Mutating an antibody against bacterial S23 ribosomal protein

The binder covers a mostly helical surface of its target, a bacterial S23 ribosomal protein. Stretches near both ends of the target chain contribute to this surface, which mixes charged, polar and nonpolar side chains. The binder is an antibody Fv, made of heavy-chain (HC) and light-chain (LC) variable domains.

Target sequence: MHKFKELKVWQKAMELVKETYIITSQLPKSEQFGLISQINRCAVSIPSNIAQGAGRNSPKEFLHFLSISNGSAYELETQLLLTEELGFTKQENLQKHFELINEVCSMNYALQNHLKHK

Starting antibody: VH: EVQLVQSGAEVKKPGASVKVSCKASGYTFKYYYIHWVRQAPGQGLEWIGGIFPNRGNTKYRQKFQGRVTMTADTSTSTVYMELSSLRSEDTAVYYCARFLEAVNDDDDPLRVDVWGQGTLVTVSS VL: DVQVTQSPSSLSASVGDRVTITCRSSQSVSSFSGNNELSWYLHKPGKAPQLLIYEASNRASGVPDRFSGSGSGTDFTLTISSLQPEDFATYYCMQKYLMSATFGQGTKVEIK

Here is the predicted structure of the unmutated complex.
């Protein structure tokens, strides 16, 4: 469906993916197949599940994919916190990522709530 | 309907603290930012800071950093703003607000811009 | 921190006049999302601020079409095409990005 590109939550999630790839490019190369791979895949799943849900004819299925997308947002947050705890990143370098995650979650839950009451 | 209802007026002495409450209703409280804005007599609107209640994440305007604390209680759908080391220039009406967030659907609950009724805080000797 | 400057700080006008207020931001808010850009508020003494325009150009629900917003990047304009008696108030632009917000200093529109 062409309309998923008009969803503000999808657009914000795409921004989060871009910022995530920027920070993971700065992680140690020894993590290429560890945290770098996991974080990037998790980040990509956020907008991917929004788009897949938007392509369904069922509000129930859309809600399901929005729920999966939000689960991936929390997983991404956990993995970014882990990069800080392991000393691969500094807290100030992740501030924007956490703000983006919060905004994506807020928009996602608002959209879910909207769909539940339609 | 979406509502923000604030605690009543306060009179404080310089050096004291004030804690203003903002109770939300009519929406899923924990997933929307709540902001605090004040207006001193004869002055413009001034953003103080905001909180995301789900995680308790806060961001404050630099001039308030170190004097303001915002917290949220999701069980009561209430946000608190505490301002310490009060001065006479902190005399103002304090508002809590949920700003409109842009989404694609005109019926979306995020398309609501809601302000509390305001709380007058007077700081005088 | 983002700085937001309005012009003029006050103006006098008559009912029916066209009024233009400008807002200039120290930083461009250009993002993939585009959703935390510039808003315009109306504020009267003793009442909470009322949203007029969001994302630079979208009228909020219930706002008359005499109010319009335009601009992008760092320069934004609120236009009132034909001023009505209820429009005498103070107007604020607000730039919002993620959790942060900054108000302009305000423009007071007074009756001539």
């Amino acid at each position: 469906m062409h309309k998923f590109k008009e969803l503000k939550v999808w657009q914000k999630a795409m921004e989060l993916v871009k910022e995530t790839y920027i920070i993971t490019s700065q992680l140690p190369k020894s993590e290429q197949f560890g945290l770098i791979s996991q974080i990037n895949r998790c980040a990509v799943s956020i907008p991917s599940n929004i788009a897949q849900g938007a392509g369904r004819n069922s509000p129930k299925e859309f809600l399901h994919f929005l729920s999966i997308s939000n689960g991936s947002a929390y997983e991404l947050e956990t993995q970014l916190l882990l990069t800080e705890e392991l000393g691969f990143t500094k807290q100030e370098n992740l501030q924007k990522h956490f703000e983006l995650i919060n905004e994506v979650c807020s928009m996602n839950y608002a959209l879910q709530n909207h769909l539940k009451h339609k | 309907e979406v509502q923000l209802v604030q605690s009543g007026a306060e009179v404080k002495k310089p050096g004291a603290s004030v804690k203003v409450s903002c109770k939300a209703s009519g929406y899923t409280f924990k997933y929307y930012y709540i902001h605090w804005v004040r207006q001193a007599p004869g002055q413009g609107l001034e953003w103080i800071g905001g909180i995301f209640p789900n995680r308790g994440n806060t961001k404050y305007r630099q001039k308030f950093q170190g004097r303001v604390t915002m917290t949220a209680d999701t069980s009561t759908s209430t946000v608190y703003m505490e301002l310490s080391s009060l001065r006479s220039e902190d005399t103002a009406v304090y508002y809590c607000a949920r700003f409109l967030e842009a989404v694609n659907d005109d019926d979306d609950p995020l398309r609501v811009d809601v302000w509390g009724q305001g709380t007058l805080v007077t700081v005088s000797s | 921190d983002v700085q937001v400057t309005q012009s003029p700080s006050s103006l006098s006008a008559s009912v029916g006049d066209r009024v233009t207020i400008t807002c200039r931001s120290s930083q461009s808010v250009s993002s993939f999302s585009g959703n935390n850009e510039l808003s315009w508020y109306l504020h009267k003494p003793g009442k909470a601020p009322q949203l007029l325009i969001y994302e630079a150009s979208n009228r909020a629900s219930g706002v008359p079409d005499r109010f319009s917003g335009s601009g992008s990047g760092t320069d934004f304009t609120l236009t009132i095409s034909s001023l009505q008696p209820e429009d005498f108030a103070t107007y604020y632009c607000m730039q919002k990005y993620l959790m942060s917000a900054t108000f302009g200093q305000g423009t007071k529109v007074e009756i001539k």

All structures and binding effects here are computed rather than measured, and they may be mistaken. Numbering is sequential along each chain, and numbered residues without an HC or LC label belong to the target. Each candidate is made from and compared with the parent sequence, the best design so far.

What is the expected affinity change with serine in place of both HC Asn57 and HC Asp105?

Prediction: None to speak of, so the parent sequence stays. HC Ser57 forms a hydrogen bond with Asn102, which the asparagine only grazes. HC Ser105 keeps the contacts with His114 but loses a salt bridge to Lys118. The effects may cancel, or both may be small.

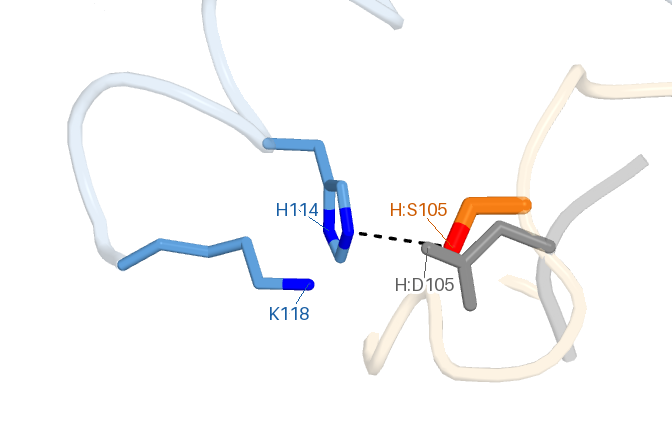
Serine (orange) in place of HC Asp105 (gray), with target His114 and Lys118 (blue). Throughout, dashed lines are the polar contacts of just the one model drawn; the discussion ignores those that don't recur across predictions.

How does predicted affinity change with aspartate in place of HC Thr28?

Prediction: It holds steady, and the mutation is dropped. The threonine just brushes Asn113 and the aspartate makes no lasting contact, which suggests a peripheral position.

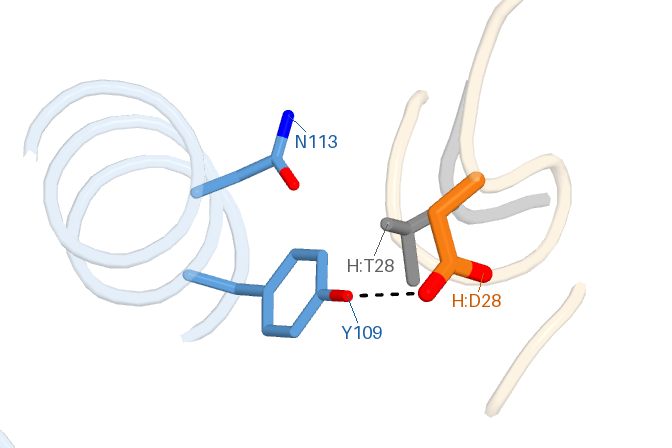
Aspartate in place of HC Thr28, with target Tyr109 and Asn113.

Is asparagine in place of HC Tyr33 a gain, a loss or neutral for modelled binding?

Prediction: Neutral, and the tyrosine stays. Its hydrogen bond to the Glu103 backbone disappears, and the shorter asparagine finds no steady partner. That bond appears dispensable.

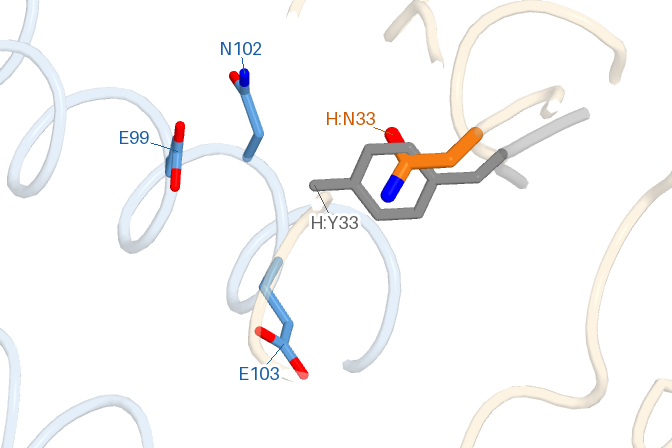
Asparagine in place of HC Tyr33, with target Glu99, Asn102 and Glu103.

Does histidine in place of HC Asn104 bring stronger predicted binding than the parent sequence has?

Prediction: No, it matches the parent sequence, which is retained. In CDR-H3, the third HC binding loop, the asparagine hydrogen-bonds to the Glu6 backbone and rests against Leu7. Histidine gives up both and only skims Ala110 and Leu111, though new packing between LC Ser33 and Gln11 may compensate.

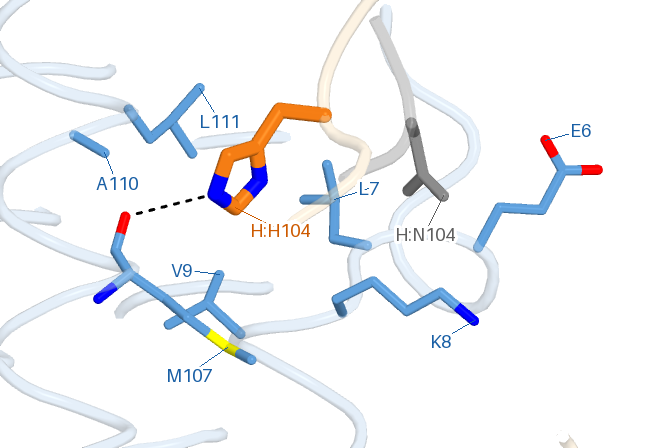
Histidine in place of HC Asn104, with target Glu6, Leu7, Ala110 and Leu111.

Is phenylalanine in place of HC Tyr33 expected to make a better binder?

Prediction: No, it is about the same and is not kept. Without the hydroxyl, the ring cannot bond to the Glu103 backbone, but it lies against Asn102, Glu103 and Ser106. Contacts gained and lost elsewhere bring no evident net benefit.

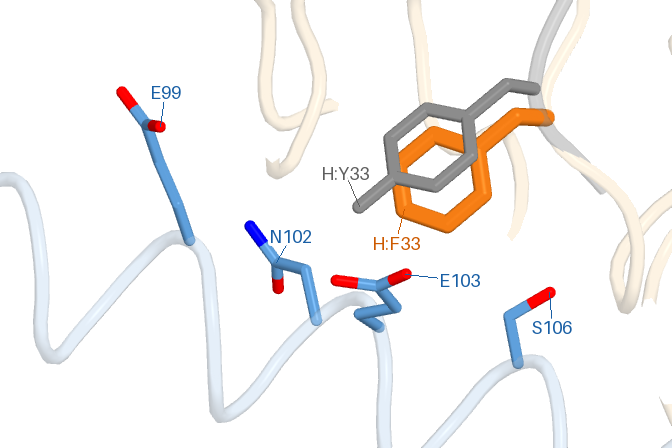
Phenylalanine in place of HC Tyr33, with target Asn102, Glu103 and Ser106.

Does isoleucine in place of HC Glu101 enhance computed binding to the target?

Prediction: Yes, it enhances binding, and this candidate becomes the parent sequence. The CDR-H3 glutamate hardly reaches Met107, whereas isoleucine settles against Ser106, Met107 and Ala110. Burying a charge is costly, so this uncharged patch probably suits a hydrocarbon side chain better. Elsewhere, HC Asp107 gains a salt bridge to Lys118 and HC Phe52 loses its packing against Ser106.

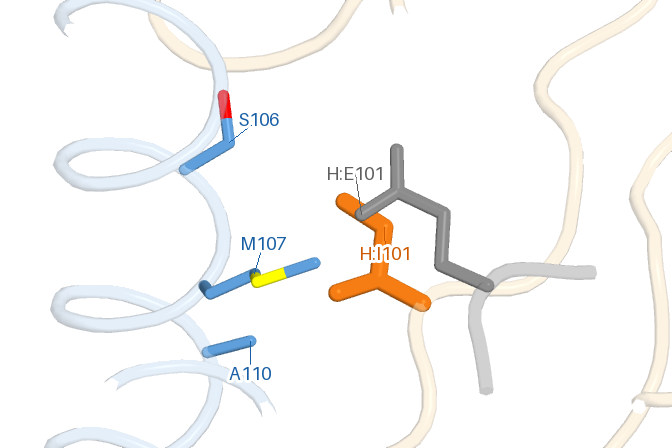
Isoleucine in place of HC Glu101, with target Ser106, Met107 and Ala110.

What affinity change is expected from serine in place of HC Asn57 together with leucine in place of HC Val103?

Prediction: An increase, and both mutations are carried forward. Serine again turns a glancing contact with Asn102 into a hydrogen bond. Leucine meets Ala110, Leu111 and His114 just as valine does, but its extra carbon may fill the space more snugly. Neither mutation is tested alone, so the credit belongs to the pair.

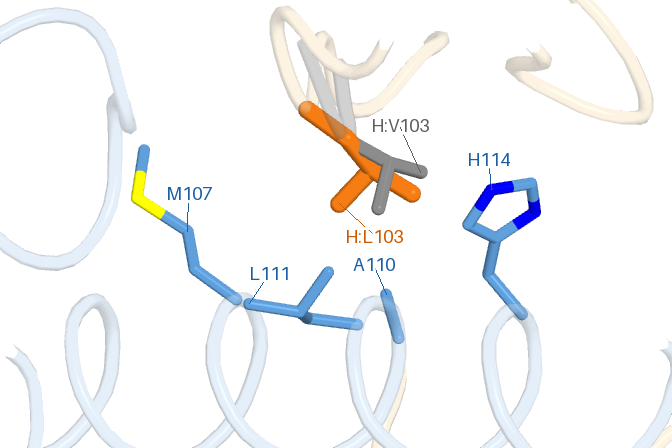
Leucine in place of HC Val103, with target Ala110, Leu111 and His114.

What happens to predicted affinity with isoleucine in place of LC Phe32?

Prediction: It holds steady, and the phenylalanine remains. Both side chains lean on Met14, so this nonpolar contact seems not to require a ring.

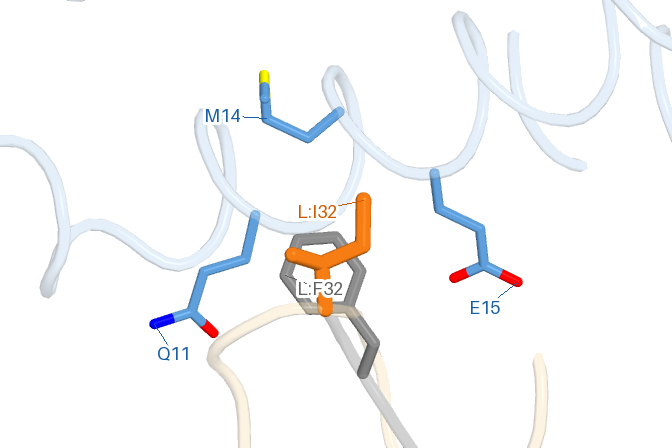
Isoleucine in place of LC Phe32, with target Gln11, Met14 and Glu15.

Does phenylalanine in place of HC Asn104 count as gain, loss or neutral for modelled binding?

Prediction: Gain, and the mutation joins the parent sequence. The asparagine bonds to the Glu6 backbone and touches Lys8, while the phenyl ring nestles among His2, Leu7, Leu111 and His114. Since the more polar histidine brings no benefit in an earlier parent sequence, a large nonpolar surface may be what counts.

The neighbouring HC Asp105 also changes partners, which could contribute. It leaves His114 and Lys118 for a backbone hydrogen bond with Glu6 and a salt bridge with Lys8.

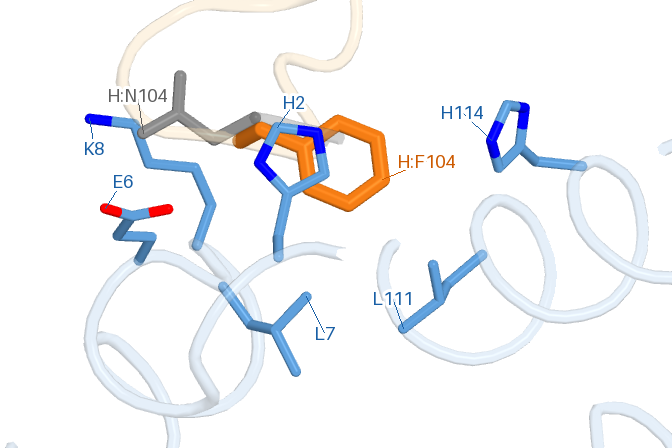
Phenylalanine in place of HC Asn104, with target His2, Leu7, Leu111 and His114.

Does valine in place of HC Asn54, with leucine in place of HC Pro109, give stronger predicted binding?

Prediction: No, binding weakens, and both are discarded. Valine cannot make the asparagine's hydrogen bond to Tyr74, and leucine scarcely meets His114, where proline sits closely. HC Phe104 also loses its contact with Leu111. The missing bond or a less rigid loop could be responsible, but the pair leaves this unresolved.

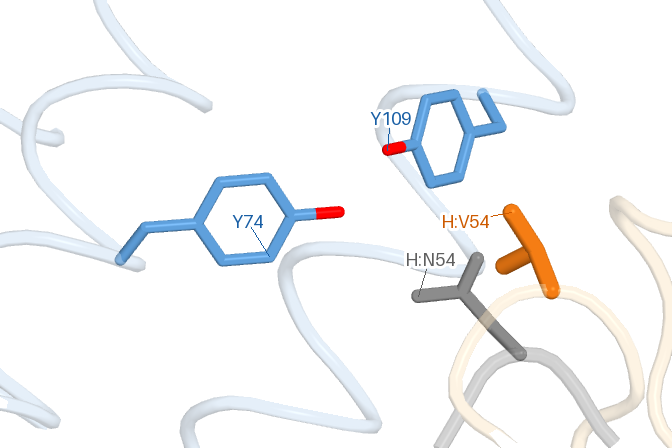
Valine in place of HC Asn54, with target Tyr74 and Tyr109.

Is phenylalanine in place of HC Tyr32 predicted to make a better binder?

Prediction: No, it is no different, and the tyrosine stays. Either ring covers Ala110, so the hydroxyl seems unimportant. Nearby, HC Tyr33 shifts its hydrogen bond from the Glu103 backbone to that of Glu99.

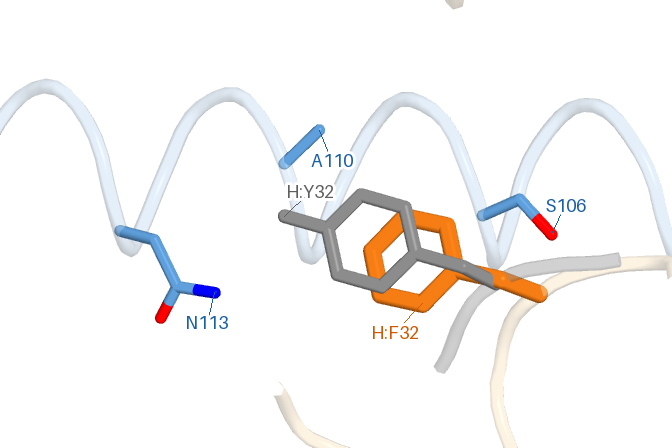
Phenylalanine in place of HC Tyr32, with target Ser106, Ala110 and Asn113.

Does glutamate in place of HC Asp105 enhance modelled binding?

Prediction: No, binding is essentially unaltered, and aspartate is kept. Glutamate preserves the hydrogen bonds to Gln11 and the Glu6 backbone, but loses the Lys8 salt bridge and brings its negative charge near Glu6. The contacts do not explain why this costs so little.

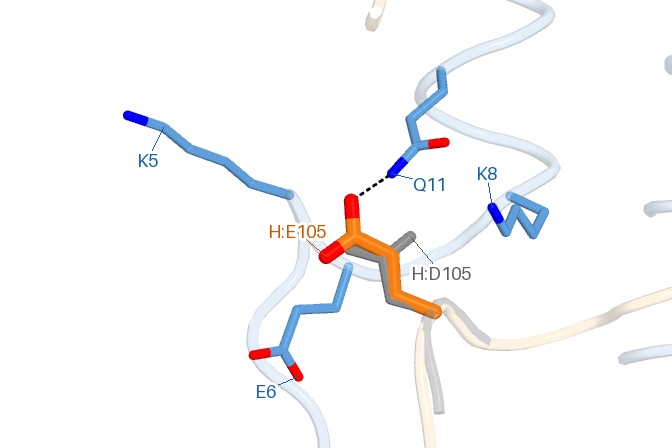
Glutamate in place of HC Asp105, with target Glu6, Lys8 and Gln11.

What is the expected affinity change with aspartate in place of HC Thr28 in the current parent sequence?

Prediction: Again negligible, and threonine remains. Neither side chain holds a target contact. The bond from HC Asn54 to Tyr74 disappears here too, so its loss alone probably does not explain the weaker valine and leucine candidate.

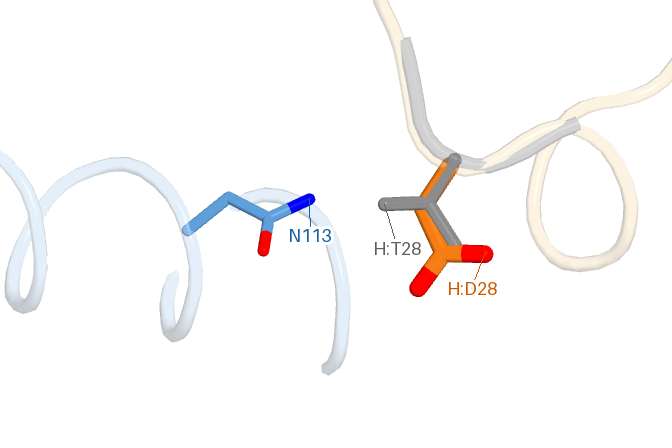
Aspartate in place of HC Thr28, with target Asn113.

How does predicted affinity respond to proline in place of HC Ala102 plus glutamate in place of HC Asp105?

Prediction: It stays level, and neither is adopted. Alanine sits against Lys8, whereas proline makes only faint contact with Lys8 and Met107. Glutamate again keeps the hydrogen bonds without the salt bridge, suggesting that these side-chain contacts with Lys8 are expendable.

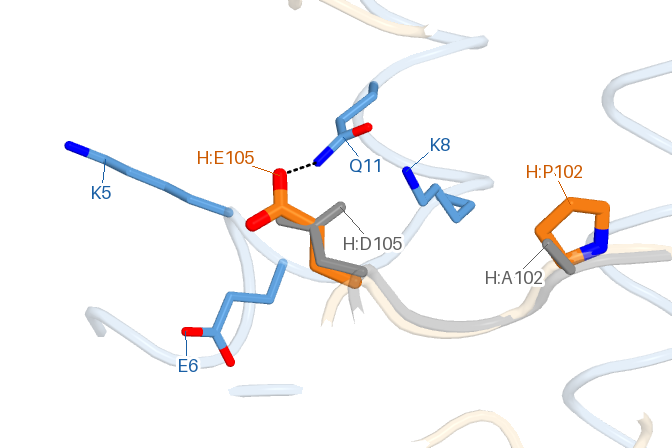
Proline in place of HC Ala102 and glutamate in place of HC Asp105, with target Glu6, Lys8 and Gln11.

Is leucine in place of HC Phe29, with phenylalanine in place of HC Tyr32, a gain, a loss or neutral for computed binding?

Prediction: Neutral, so the parent sequence stands. Neither residue at HC position 29 engages the target. HC Phe32 keeps the Ala110 contact and adds Tyr109, apparently too little to matter.

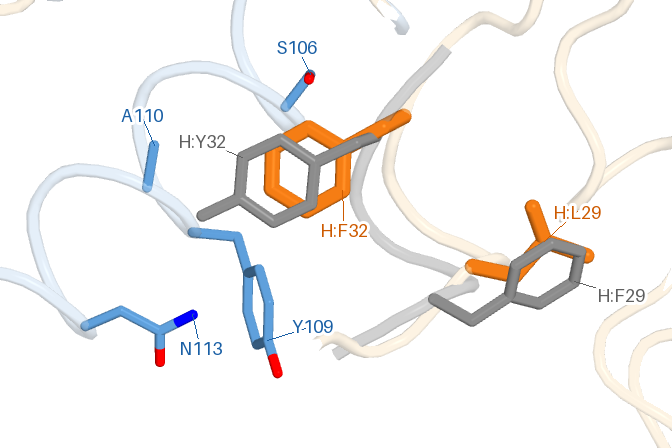
Leucine in place of HC Phe29 and phenylalanine in place of HC Tyr32, with target Tyr109 and Ala110.

Does tyrosine in place of both HC Asp105 and HC Asp108 bring stronger predicted binding?

Prediction: No, binding weakens, and the candidate is set aside. HC Tyr105 reaches Leu111 but abandons Glu6, Lys8 and Gln11. HC Tyr108 meets His114, whereas the aspartate has no steady partner. Meanwhile, HC Leu103 loses its His114 contact and its backbone hydrogen bond with Lys8. The added bulk may displace the loop, though neither mutation can be singled out.

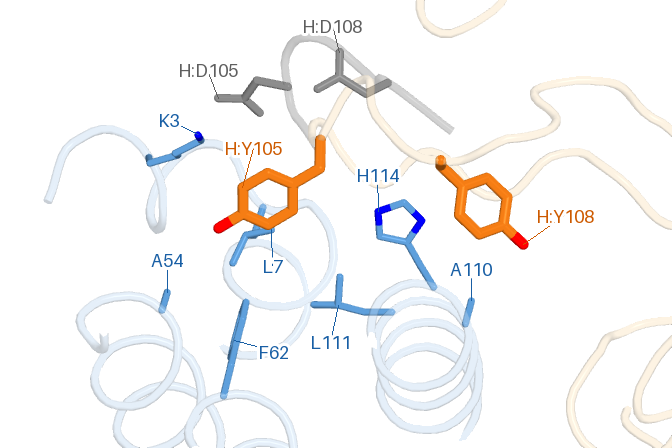
Tyrosine in place of HC Asp105 and HC Asp108, with the old binder laid onto the new pose beside target Leu7, Leu111 and His114.

The best design overall carries HC Ser57, HC Ile101, HC Leu103 and HC Phe104, and it is predicted to bind far better than the starting antibody.

Final antibody: VH: EVQLVQSGAEVKKPGASVKVSCKASGYTFKYYYIHWVRQAPGQGLEWIGGIFPNRGSTKYRQKFQGRVTMTADTSTSTVYMELSSLRSEDTAVYYCARFLIALFDDDDPLRVDVWGQGTLVTVSS VL: DVQVTQSPSSLSASVGDRVTITCRSSQSVSSFSGNNELSWYLHKPGKAPQLLIYEASNRASGVPDRFSGSGSGTDFTLTISSLQPEDFATYYCMQKYLMSATFGQGTKVEIK

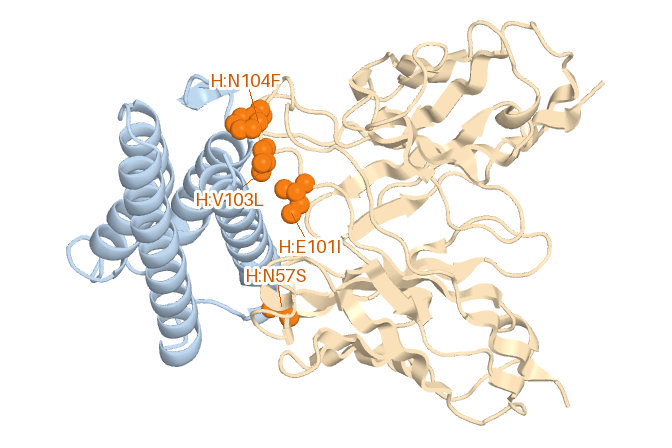
The final complex, with the target pale blue, the binder pale orange and the side chains that differ from the start as orange spheres.

For this target, the predictions favor nonpolar CDR-H3 side chains over Leu7, Met107, Ala110, Leu111 and His114. That means isoleucine at HC 101, phenylalanine at HC 104 and leucine at HC 103, the last paired with a hydrogen-bonding serine at HC 57. Either acidic residue at HC 105 maintains the bonds to Glu6 and Gln11. Around this core, HC Arg55 and HC Lys59 form salt bridges with Glu77 and Glu99, although their contribution is untested.

The substitutions tried at HC 28, 29, 32, 33 and 102 and at LC 32 offer no predicted advantage. The combinations to avoid are tyrosines at HC 105 and 108, and valine at HC 54 with leucine at HC 109. In the models, both disturb the fit of CDR-H3 against the target.